Mutating a minibinder against a DjlA domain protein

The surface this binder covers is mostly helical, with nonpolar side chains interspersed with charged ones, many of them acidic. It belongs to a co-chaperone DjlA N-terminal domain-containing protein from Alphaproteobacteria. The binder has 81 residues in three helices. All structures and binding effects here are computed predictions, not laboratory measurements.

Target: MSMLPNSAMLERIKMLLQNQAEEKNDSSDGHDDTIAATTALLFEAAMMDGQFDQVERTTIERLLTNYFNLNSNEFKKIIDTIENTLENPNKVFSASQTVIKSLDYDERVSVMEMVWEVILSDGQIHDFESNLARRIAGLIHVKDQHNGAAKKRVLNRINT

Starting binder: SGETLEEIISELFKKNPGDFRYLFVKLLLIPLRFMKKVYEEAKKSGDDDSEEAQERINRALAIFLSIIKAFVKAYKKKKKQ

Predicted complex (target, then binder):
């Protein structure tokens, strides 16, 4: 653990938003990088030092409020959930149990299809992504056959 | 506290009704990219970092699943009430 949250991280977030505000051409496919980069930086800061300081929270709140049209209470709850999850590793099983109890089998297969959309929208599939998807399917009780079919459906949509 | 991640995501769907799939994908990319980054760094550093890396990956997986849980609950809450 050699990296610490600092003002340089906040400056990178500000520069990303400033560059996007100066860009006029927002294509529908290339527009998402600022939101993803901003939230990835927030997530990296939280995971590296285990907590957000107040200045980081306030800056992140403003950034995401502008892109998700959230009020400050809504964003504060997202940050609180992330911090609570970092302090309580039991949340993986709790979340998976809620999905199992709330969705029927076909709906859980649809969740896996959306998981594959997330994975494939980010680029190529390597062993890590395949193993992660298999782990998630196991956690929400989707059989390998139907997880594999969901992946195939998403691949077919992207290739066309 | 009365409001949860599920309620926040439900409000996101109300504000952006045509963007449900887009918002779901974009929110989940964040913990996904973090997990991938941790995994790749652990591979470069060798075996001793893999236990720490697995703990960091498990925390991010919990966030990933919590976002899915919130979307599921928001979806079912709006469905045919």
């Amino acid at each position: 653990m050699s990296m610490l949250p600092n003002s340089a991280m906040l400056e990178r977030i500000k520069m990303l938003l400033q560059n996007q505000a100066e860009e006029k051409n927002d294509s529908s496919d290339g527009h998402d990088d600022t939101i993803a980069a901003t939230t990835a930086l927030l997530f990296e800061a939280a995971m590296m030092d285990g907590q957000f300081d107040q200045v980081e929270r306030t800056t992140i709140e403003r950034l995401l409020t502008n892109y998700f049209n959230l009020n400050s209470n809504e964003f504060k709850k997202i940050i609180d959930t992330i911090e609570n999850t970092l302090e309580n590793p039991n949340k993986v099983f709790s979340a998976s149990q809620t999905v199992i109890k709330s969705l029927d089998y076909d709906e859980r297969v649809s969740v896996m299809e959306m998981v594959w959309e997330v994975i494939l929208s980010d680029g190529q599939i390597h062993d890590f992504e395949s193993n992660l998807a298999r782990r998630i399917a196991g956690l929400i009780h989707v059989k390998d056959q139907h997880n594999g079919a969901a992946k195939k459906r998403v691949l077919n949509r992207i290739n066309t | 506290s009365g409001e949860t991640l599920e309620e926040i995501i439900s409000e996101l769907f109300k504000k952006n009704p045509g963007d449900f799939r887009y918002l779901f994908v974009k929110l989940l990319l964040i913990p996904l990219r973090f997990m991938k980054k941790v995994y790749e760094e652990a591979k470069k550093s060798g075996d001793d970092d893999s236990e720490e890396a697995q703990e960091r990956i498990n925390r991010a997986l919990a966030i990933f699943l919590s976002i899915i849980k919130a979307f599921v609950k928001a979806y079912k809450k709006k469905k045919k009430q």

Mutations are always in the binder. Each mutant is made from, and compared with, the best design so far, called the incumbent.

Tyr39 in helix 2 rests against target Phe128. With valine in its place, is the mutant expected to keep, gain or lose binding?

Prediction: Likely to lose binding heavily. No reliable bound arrangement emerges. Valine is probably too short to replace an aromatic ring against Phe128.

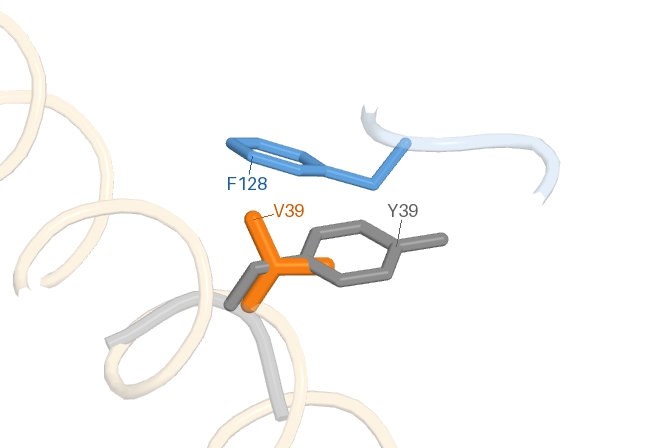
Valine in place of Tyr39 near target Phe128, with the old side chain gray, the new one orange and the target blue. In every panel, a dashed line is a polar contact in that particular model; only those that persist from model to model count as bonds in the text.

Glu3 has no steady partner, Phe24 touches target Met114, and Ala62 meets target Lys91 and Val92. Do leucines in place of Glu3 and Phe24, with valine in place of Ala62, strengthen or weaken the modelled complex?

Prediction: They weaken it. The binder shifts, Val62 keeps the same partners, and neither leucine engages the target. Losing the Met114 contact may matter, but that change is not isolated.

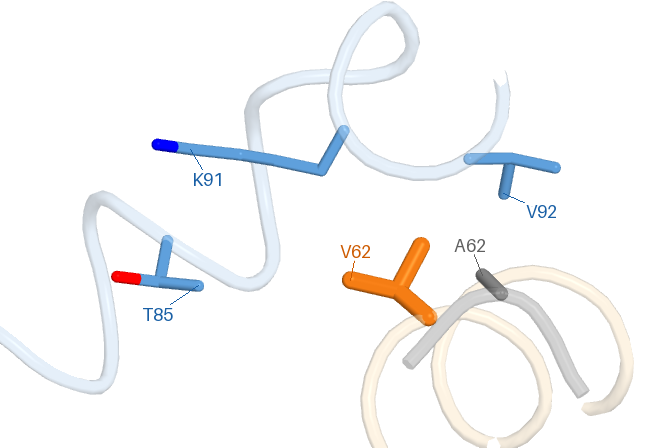
Valine in place of Ala62, with target Thr85, Lys91 and Val92.

Lys26 lies against target Asp32, Leu29 against target Val118 and Asp122, and Ile68 against target Val111. Where does a mutant with arginine in place of Lys26, methionine in place of Leu29 and phenylalanine in place of Ile68 land?

Prediction: Far below the incumbent, with no dependable placement on the target. Three longer or bulkier side chains may overcrowd the interface.

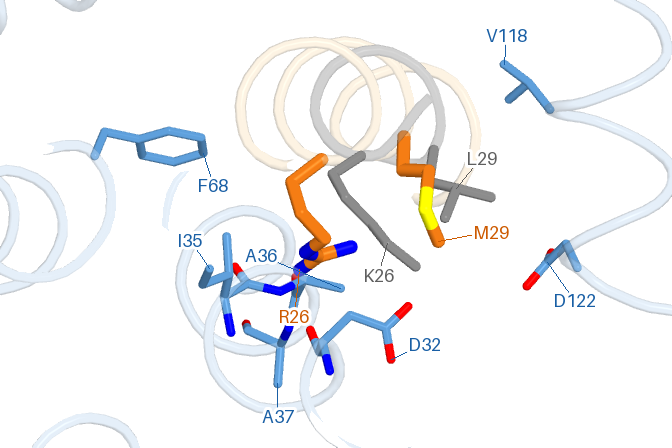
Arginine and methionine in place of Lys26 and Leu29, with target Asp32, Val118 and Asp122.

Lys36 in helix 2 touches target Phe128 and forms a salt bridge with target Glu129. Should glutamine in its place preserve, raise or lower predicted binding?

Prediction: Likely to preserve it, and the incumbent stays. Gln36 still touches Phe128 and hydrogen-bonds to the target backbone at Asp127 and Glu129, which may offset the lost charge pair.

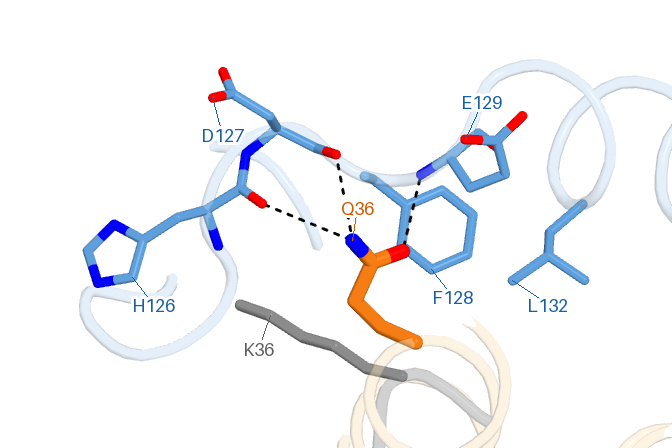
Glutamine in place of Lys36, with target Asp127, Phe128 and Glu129.

Asn16, in the loop after helix 1, makes no lasting target contact. Does leucine in its place strengthen or weaken the modelled complex?

Prediction: It weakens it greatly. Leu16 also finds no partner, while the binder shifts and its Arg59 leaves target Leu86. The contacts explain little; asparagine may support a turn that suits leucine poorly.

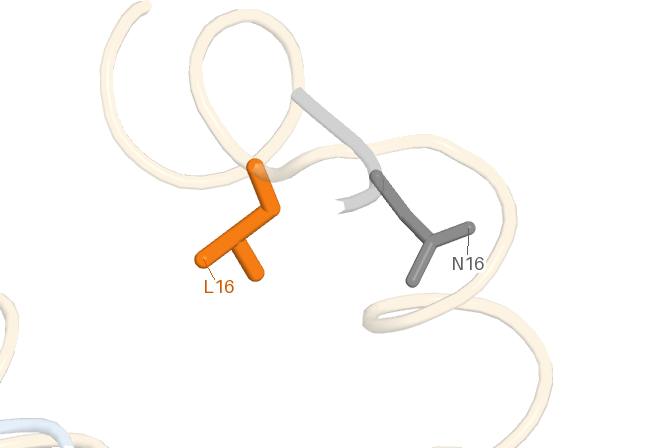
Leucine in place of Asn16, with no target residue close enough to draw.

Leu12 touches target Leu70, Asn58 hydrogen-bonds to target Arg135, and Lys73 grazes target Thr98. Where do tryptophans in place of Leu12 and Asn58, with tyrosine in place of Lys73, put the design?

Prediction: Far below the incumbent. No convincing complex forms, perhaps because three large rings are hard to accommodate.

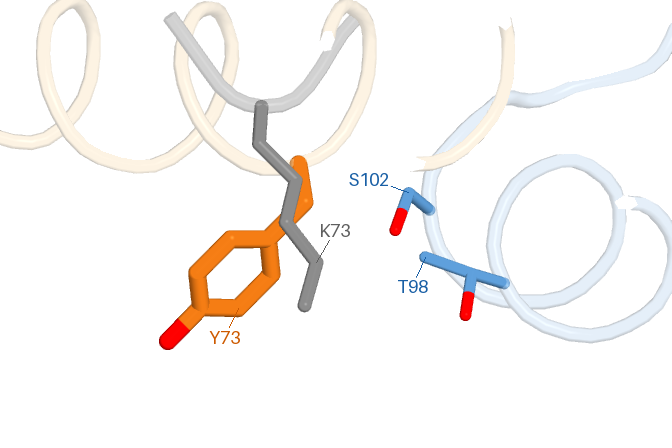
Tyrosine in place of Lys73, with target Thr98 and Ser102.

Glu3 lacks a steady partner, Leu12 meets target Leu70, and Tyr39 meets target Phe128. With leucine in place of Glu3, arginine in place of Leu12 and histidine in place of Tyr39, is binding expected to hold, rise or fall?

Prediction: Likely to rise, and all three mutations enter the new incumbent. His39 keeps a ring against Phe128, while Leu3 and Arg12 make no steady contact. The binder resettles with its Ile63 against target Leu86, which may help, though no single mutation can take the credit.

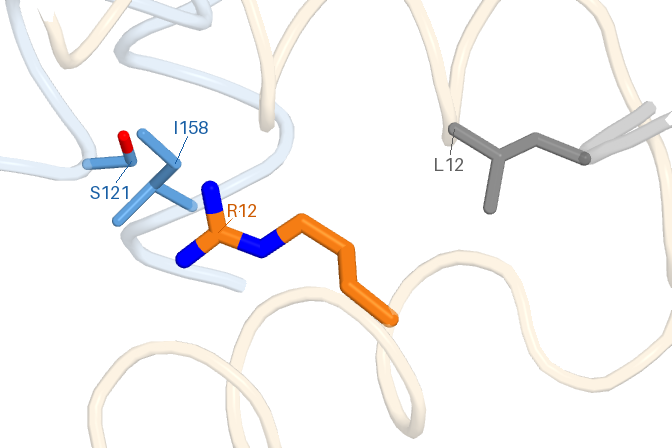
Arginine in place of Leu12, with target Ser121 and Ile158.

In helix 3, Arg59 hydrogen-bonds to the backbone of target Met47 and touches target Leu86. Ile63 nestles among target Met47, Ile82 and Leu86, while Ile67 has no steady partner. Do isoleucine in place of Arg59, lysine in place of Ile63 and tyrosine in place of Ile67 strengthen or weaken the modelled complex?

Prediction: They weaken it severely, leaving the binder's position uncertain. Plausible causes include the lost hydrogen bond donor and a charge forced into a nonpolar patch.

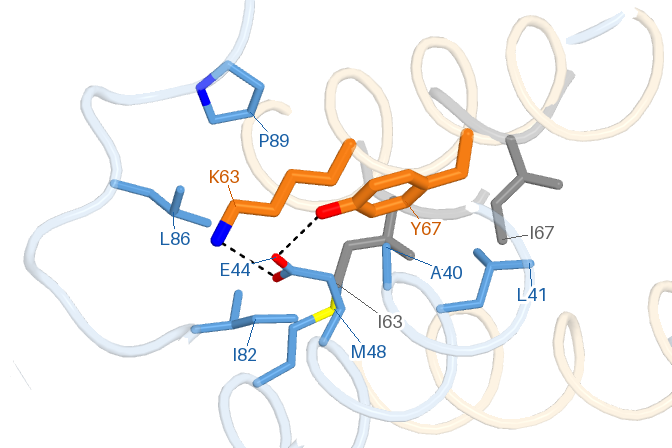
Lysine and tyrosine in place of Ile63 and Ile67, with target Glu44, Ile82 and Leu86.

Phe24 now lacks a steady contact, His39 touches target Phe128, and Arg56 touches target Met48. Where does a mutant with methionine in place of Phe24, tyrosine in place of His39 and lysine in place of Arg56 land?

Prediction: On par with the incumbent, which stays. Met24 reaches target Met114, Tyr39 holds Phe128, and Lys56 only brushes Met48. Small gains and losses may cancel.

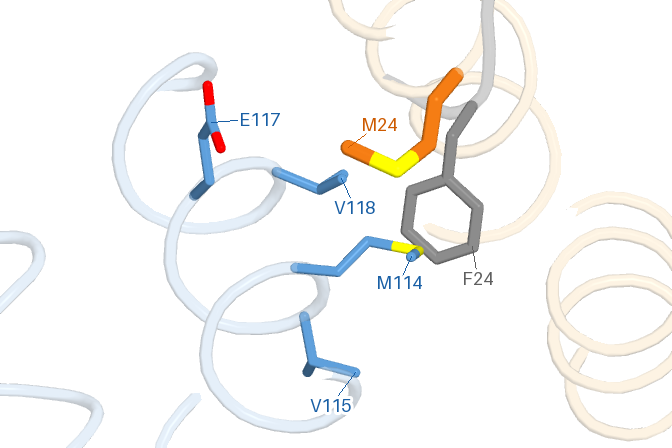
Methionine in place of Phe24, with target Met114 and Val118.

Lys26 in helix 2 now leans on target Phe68. With methionine in its place, is the mutant expected to keep, gain or lose binding?

Prediction: Likely to lose binding. Met26 meets target Leu63 instead, and binder Arg33 stops packing against target Asp122. The nonpolar replacement may draw the helix into a poorer position.

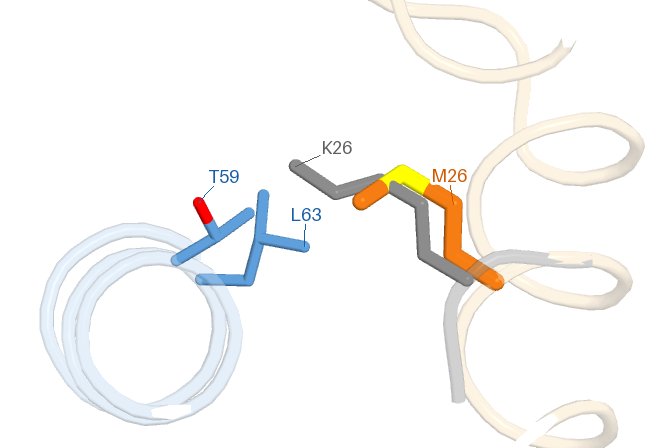
Methionine in place of Lys26, with target Thr59 and Leu63.

Leu32 in helix 2 sits on target Val118 and Ile119. Does tyrosine in its place strengthen or weaken the modelled complex?

Prediction: It does neither, so leucine stays. Tyr32 keeps both partners and adds target Asp122, Glu129 and Leu132, but binder Lys36 loses its salt bridge to Glu129. One interaction seems to be traded for another.

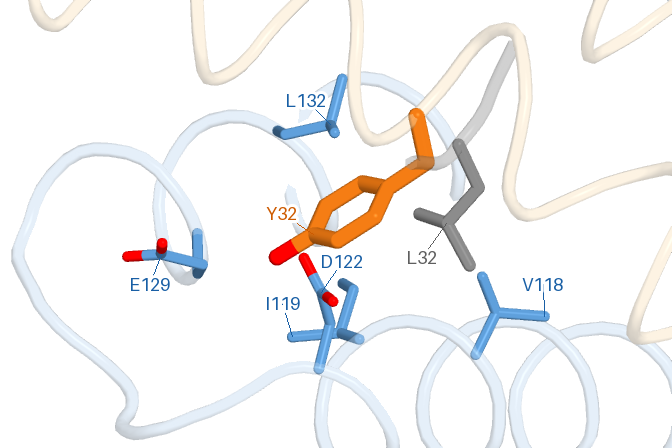
Tyrosine in place of Leu32, with target Val118, Ile119 and Glu129.

Ile67 in helix 3 has no consistent target contact. Where does threonine in its place leave the design?

Prediction: Far below the incumbent. Thr67 also lacks a partner, but the binder moves, bringing its Arg12 near the like-charged target Arg157 and taking its Lys76 off target Leu103. Isoleucine may support the binder's fold better than a small polar residue does.

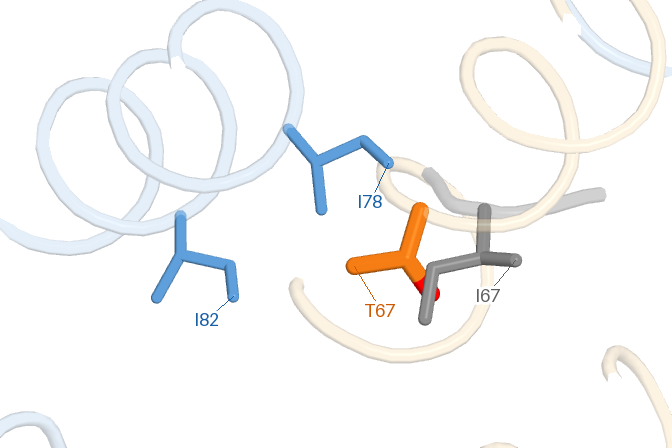
Threonine in place of Ile67, with target Ile78 and Ile82.

Leu65 in helix 3 touches target Val92. Should valine in its place preserve, raise or lower predicted binding?

Prediction: Likely to raise it, and this mutant becomes the incumbent. Val65 meets target Val92, Ala95 and Ser96. Binder Pro31 and Phe34 gain target Phe43, and binder Ile57 gains target Phe128. The shorter side chain probably lets the helices seat more closely.

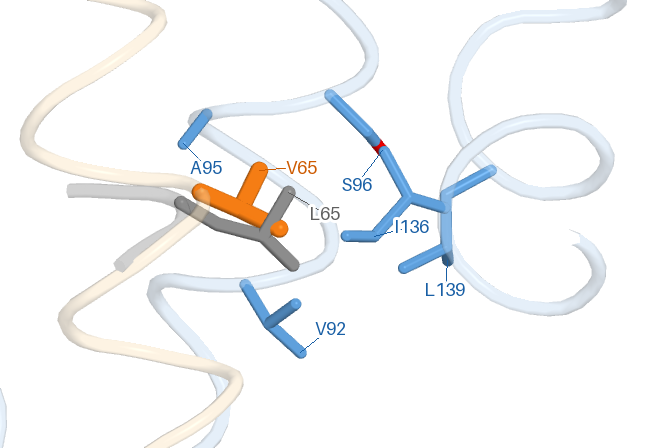
Valine in place of Leu65, with target Val92, Ala95 and Ser96.

Tyr75 in helix 3 only skims target Glu107. Does arginine in its place strengthen or weaken the modelled complex?

Prediction: It weakens it. Arg75 forms no salt bridge or other steady contact, and some packing against target Phe43, Thr85 and Val92 is lost. The local contacts do not explain these distant losses.

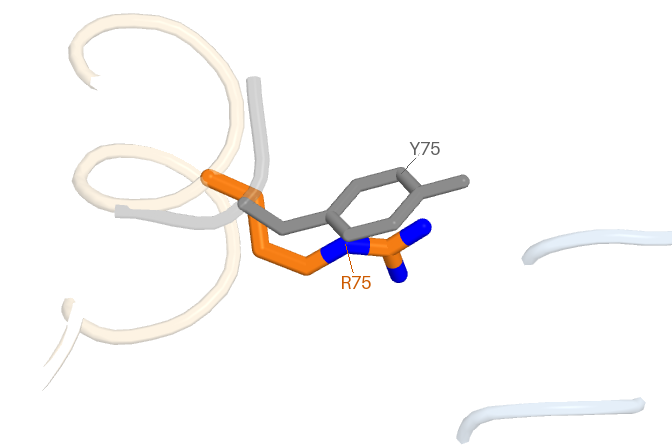
Arginine in place of Tyr75, with no target residue close enough to draw.

Glu11 and Pro17 have no steady partners, while Leu29 covers target Val118 and Asp122. Where does a mutant with leucine in place of Glu11, serine in place of Pro17 and glycine in place of Leu29 land?

Prediction: Below the incumbent. Leu11 and Ser17 stay unengaged, and Gly29 hardly reaches Val118. Glycine removes packing and can loosen a helix, making it a plausible but unproven cause.

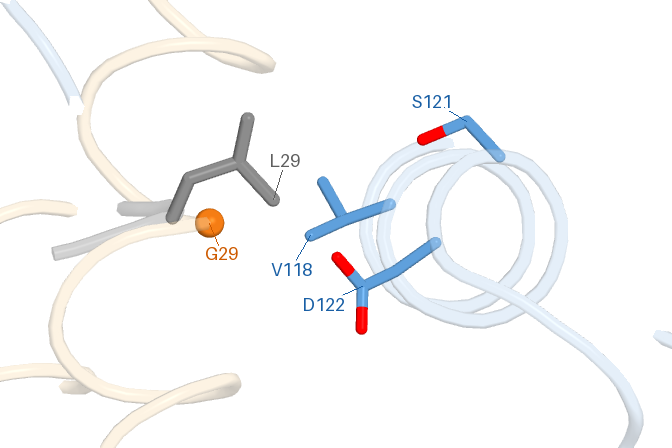
Glycine in place of Leu29, with target Val118, Ser121 and Asp122.

Pro31 and Phe34 share target Phe43, Phe34 also touches target Glu44 and Met47, and Val65 meets target Val92, Ala95 and Ser96. With valine in place of Pro31, leucine in place of Phe34 and isoleucine in place of Val65, is binding expected to hold, rise or fall?

Prediction: Likely to fall sharply. Ile65 keeps the same partners, but Val31 disengages and Leu34 moves to target Ile13 and Ala40. Binder Ile30 also leaves Phe43, suggesting that the damage centres on this cluster.

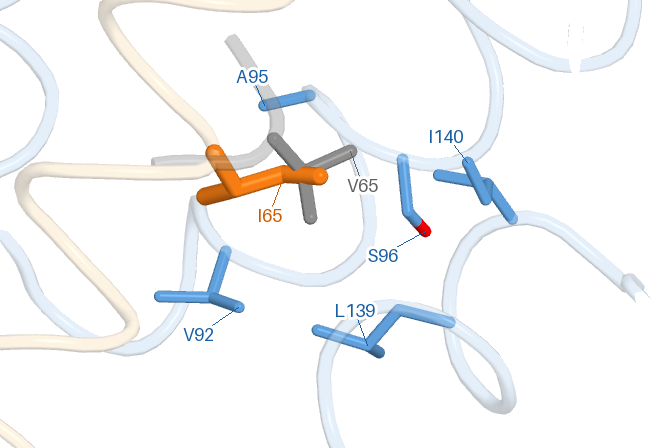
Isoleucine in place of Val65, with target Val92, Ala95 and Ser96.

Ile30 in helix 2 presses on target Thr39 and Phe43. Does valine in its place strengthen or weaken the modelled complex?

Prediction: It weakens it. Val30 meets target Leu41 and Phe52 instead, and binder Pro31 and Phe34 both lose Phe43. Isoleucine's extra carbon appears to help keep the cluster aligned.

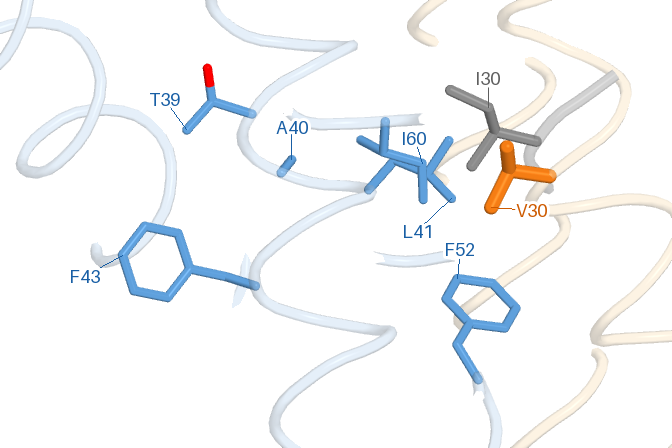
Valine in place of Ile30, with target Thr39, Leu41, Phe43 and Phe52.

Phe64 in helix 3 spans target Val115 and Ile136. Where does leucine in its place put the design?

Prediction: Far below the incumbent. Leu64 retains only Ile136, binder Pro31 loses target Phe43, and binder Lys36 loses a salt bridge to target Asp122. Leucine probably cannot fill the space the ring occupies.

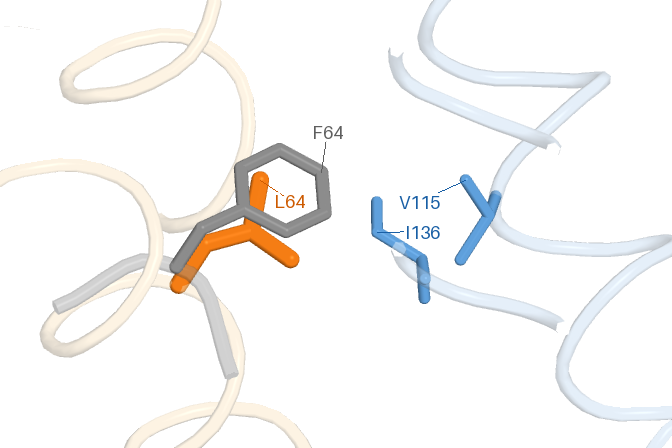
Leucine in place of Phe64, with target Val115 and Ile136.

The best design overall carries leucine in place of Glu3, arginine in place of Leu12, histidine in place of Tyr39 and valine in place of Leu65. It is predicted to bind better than the start, with a confidently modelled interface. In this complex its Arg12 does find partners, forming a salt bridge with target Glu74 and a hydrogen bond to the backbone of target Asn69.

Final binder: SGLTLEEIISERFKKNPGDFRYLFVKLLLIPLRFMKKVHEEAKKSGDDDSEEAQERINRALAIFVSIIKAFVKAYKKKKKQ

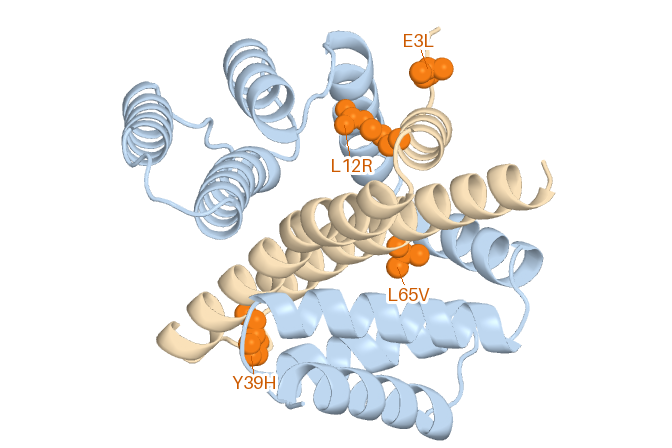
The whole final complex, with the target pale blue, the binder pale orange and the side chains that differ from the start as orange spheres.

Against this target, the predictions favor closely fitted nonpolar side chains on binder helices 2 and 3. Ile30, Pro31 and Phe34 gather around target Phe43, Leu29 and Leu32 cover target Val118, and Ile63 lies against target Ile82 and Leu86. The preferred size depends on the site: a large aromatic at 64 for target Val115 and Ile136, a compact valine at 65 beside target Val92, and a histidine or tyrosine ring at 39 for target Phe128.

Around that core, the favored design pairs positive side chains with the target's acids: binder Arg21 with Glu117, Arg33 with Asp122, Lys36 with Glu129, and Lys76 and Lys79 with Glu107. Glutamine at 36 and tyrosine at 32 are tolerated without gain.

The predictions argue against trimming 30, 39 or 64 to smaller aliphatic residues, and against methionine at 26. Combinations that add several bulky groups, a charge at 63 or glycine at 29 also fare poorly. Finally, they favor keeping binder Asn16, Ile67 and Tyr75, which matter despite making little direct contact with the target.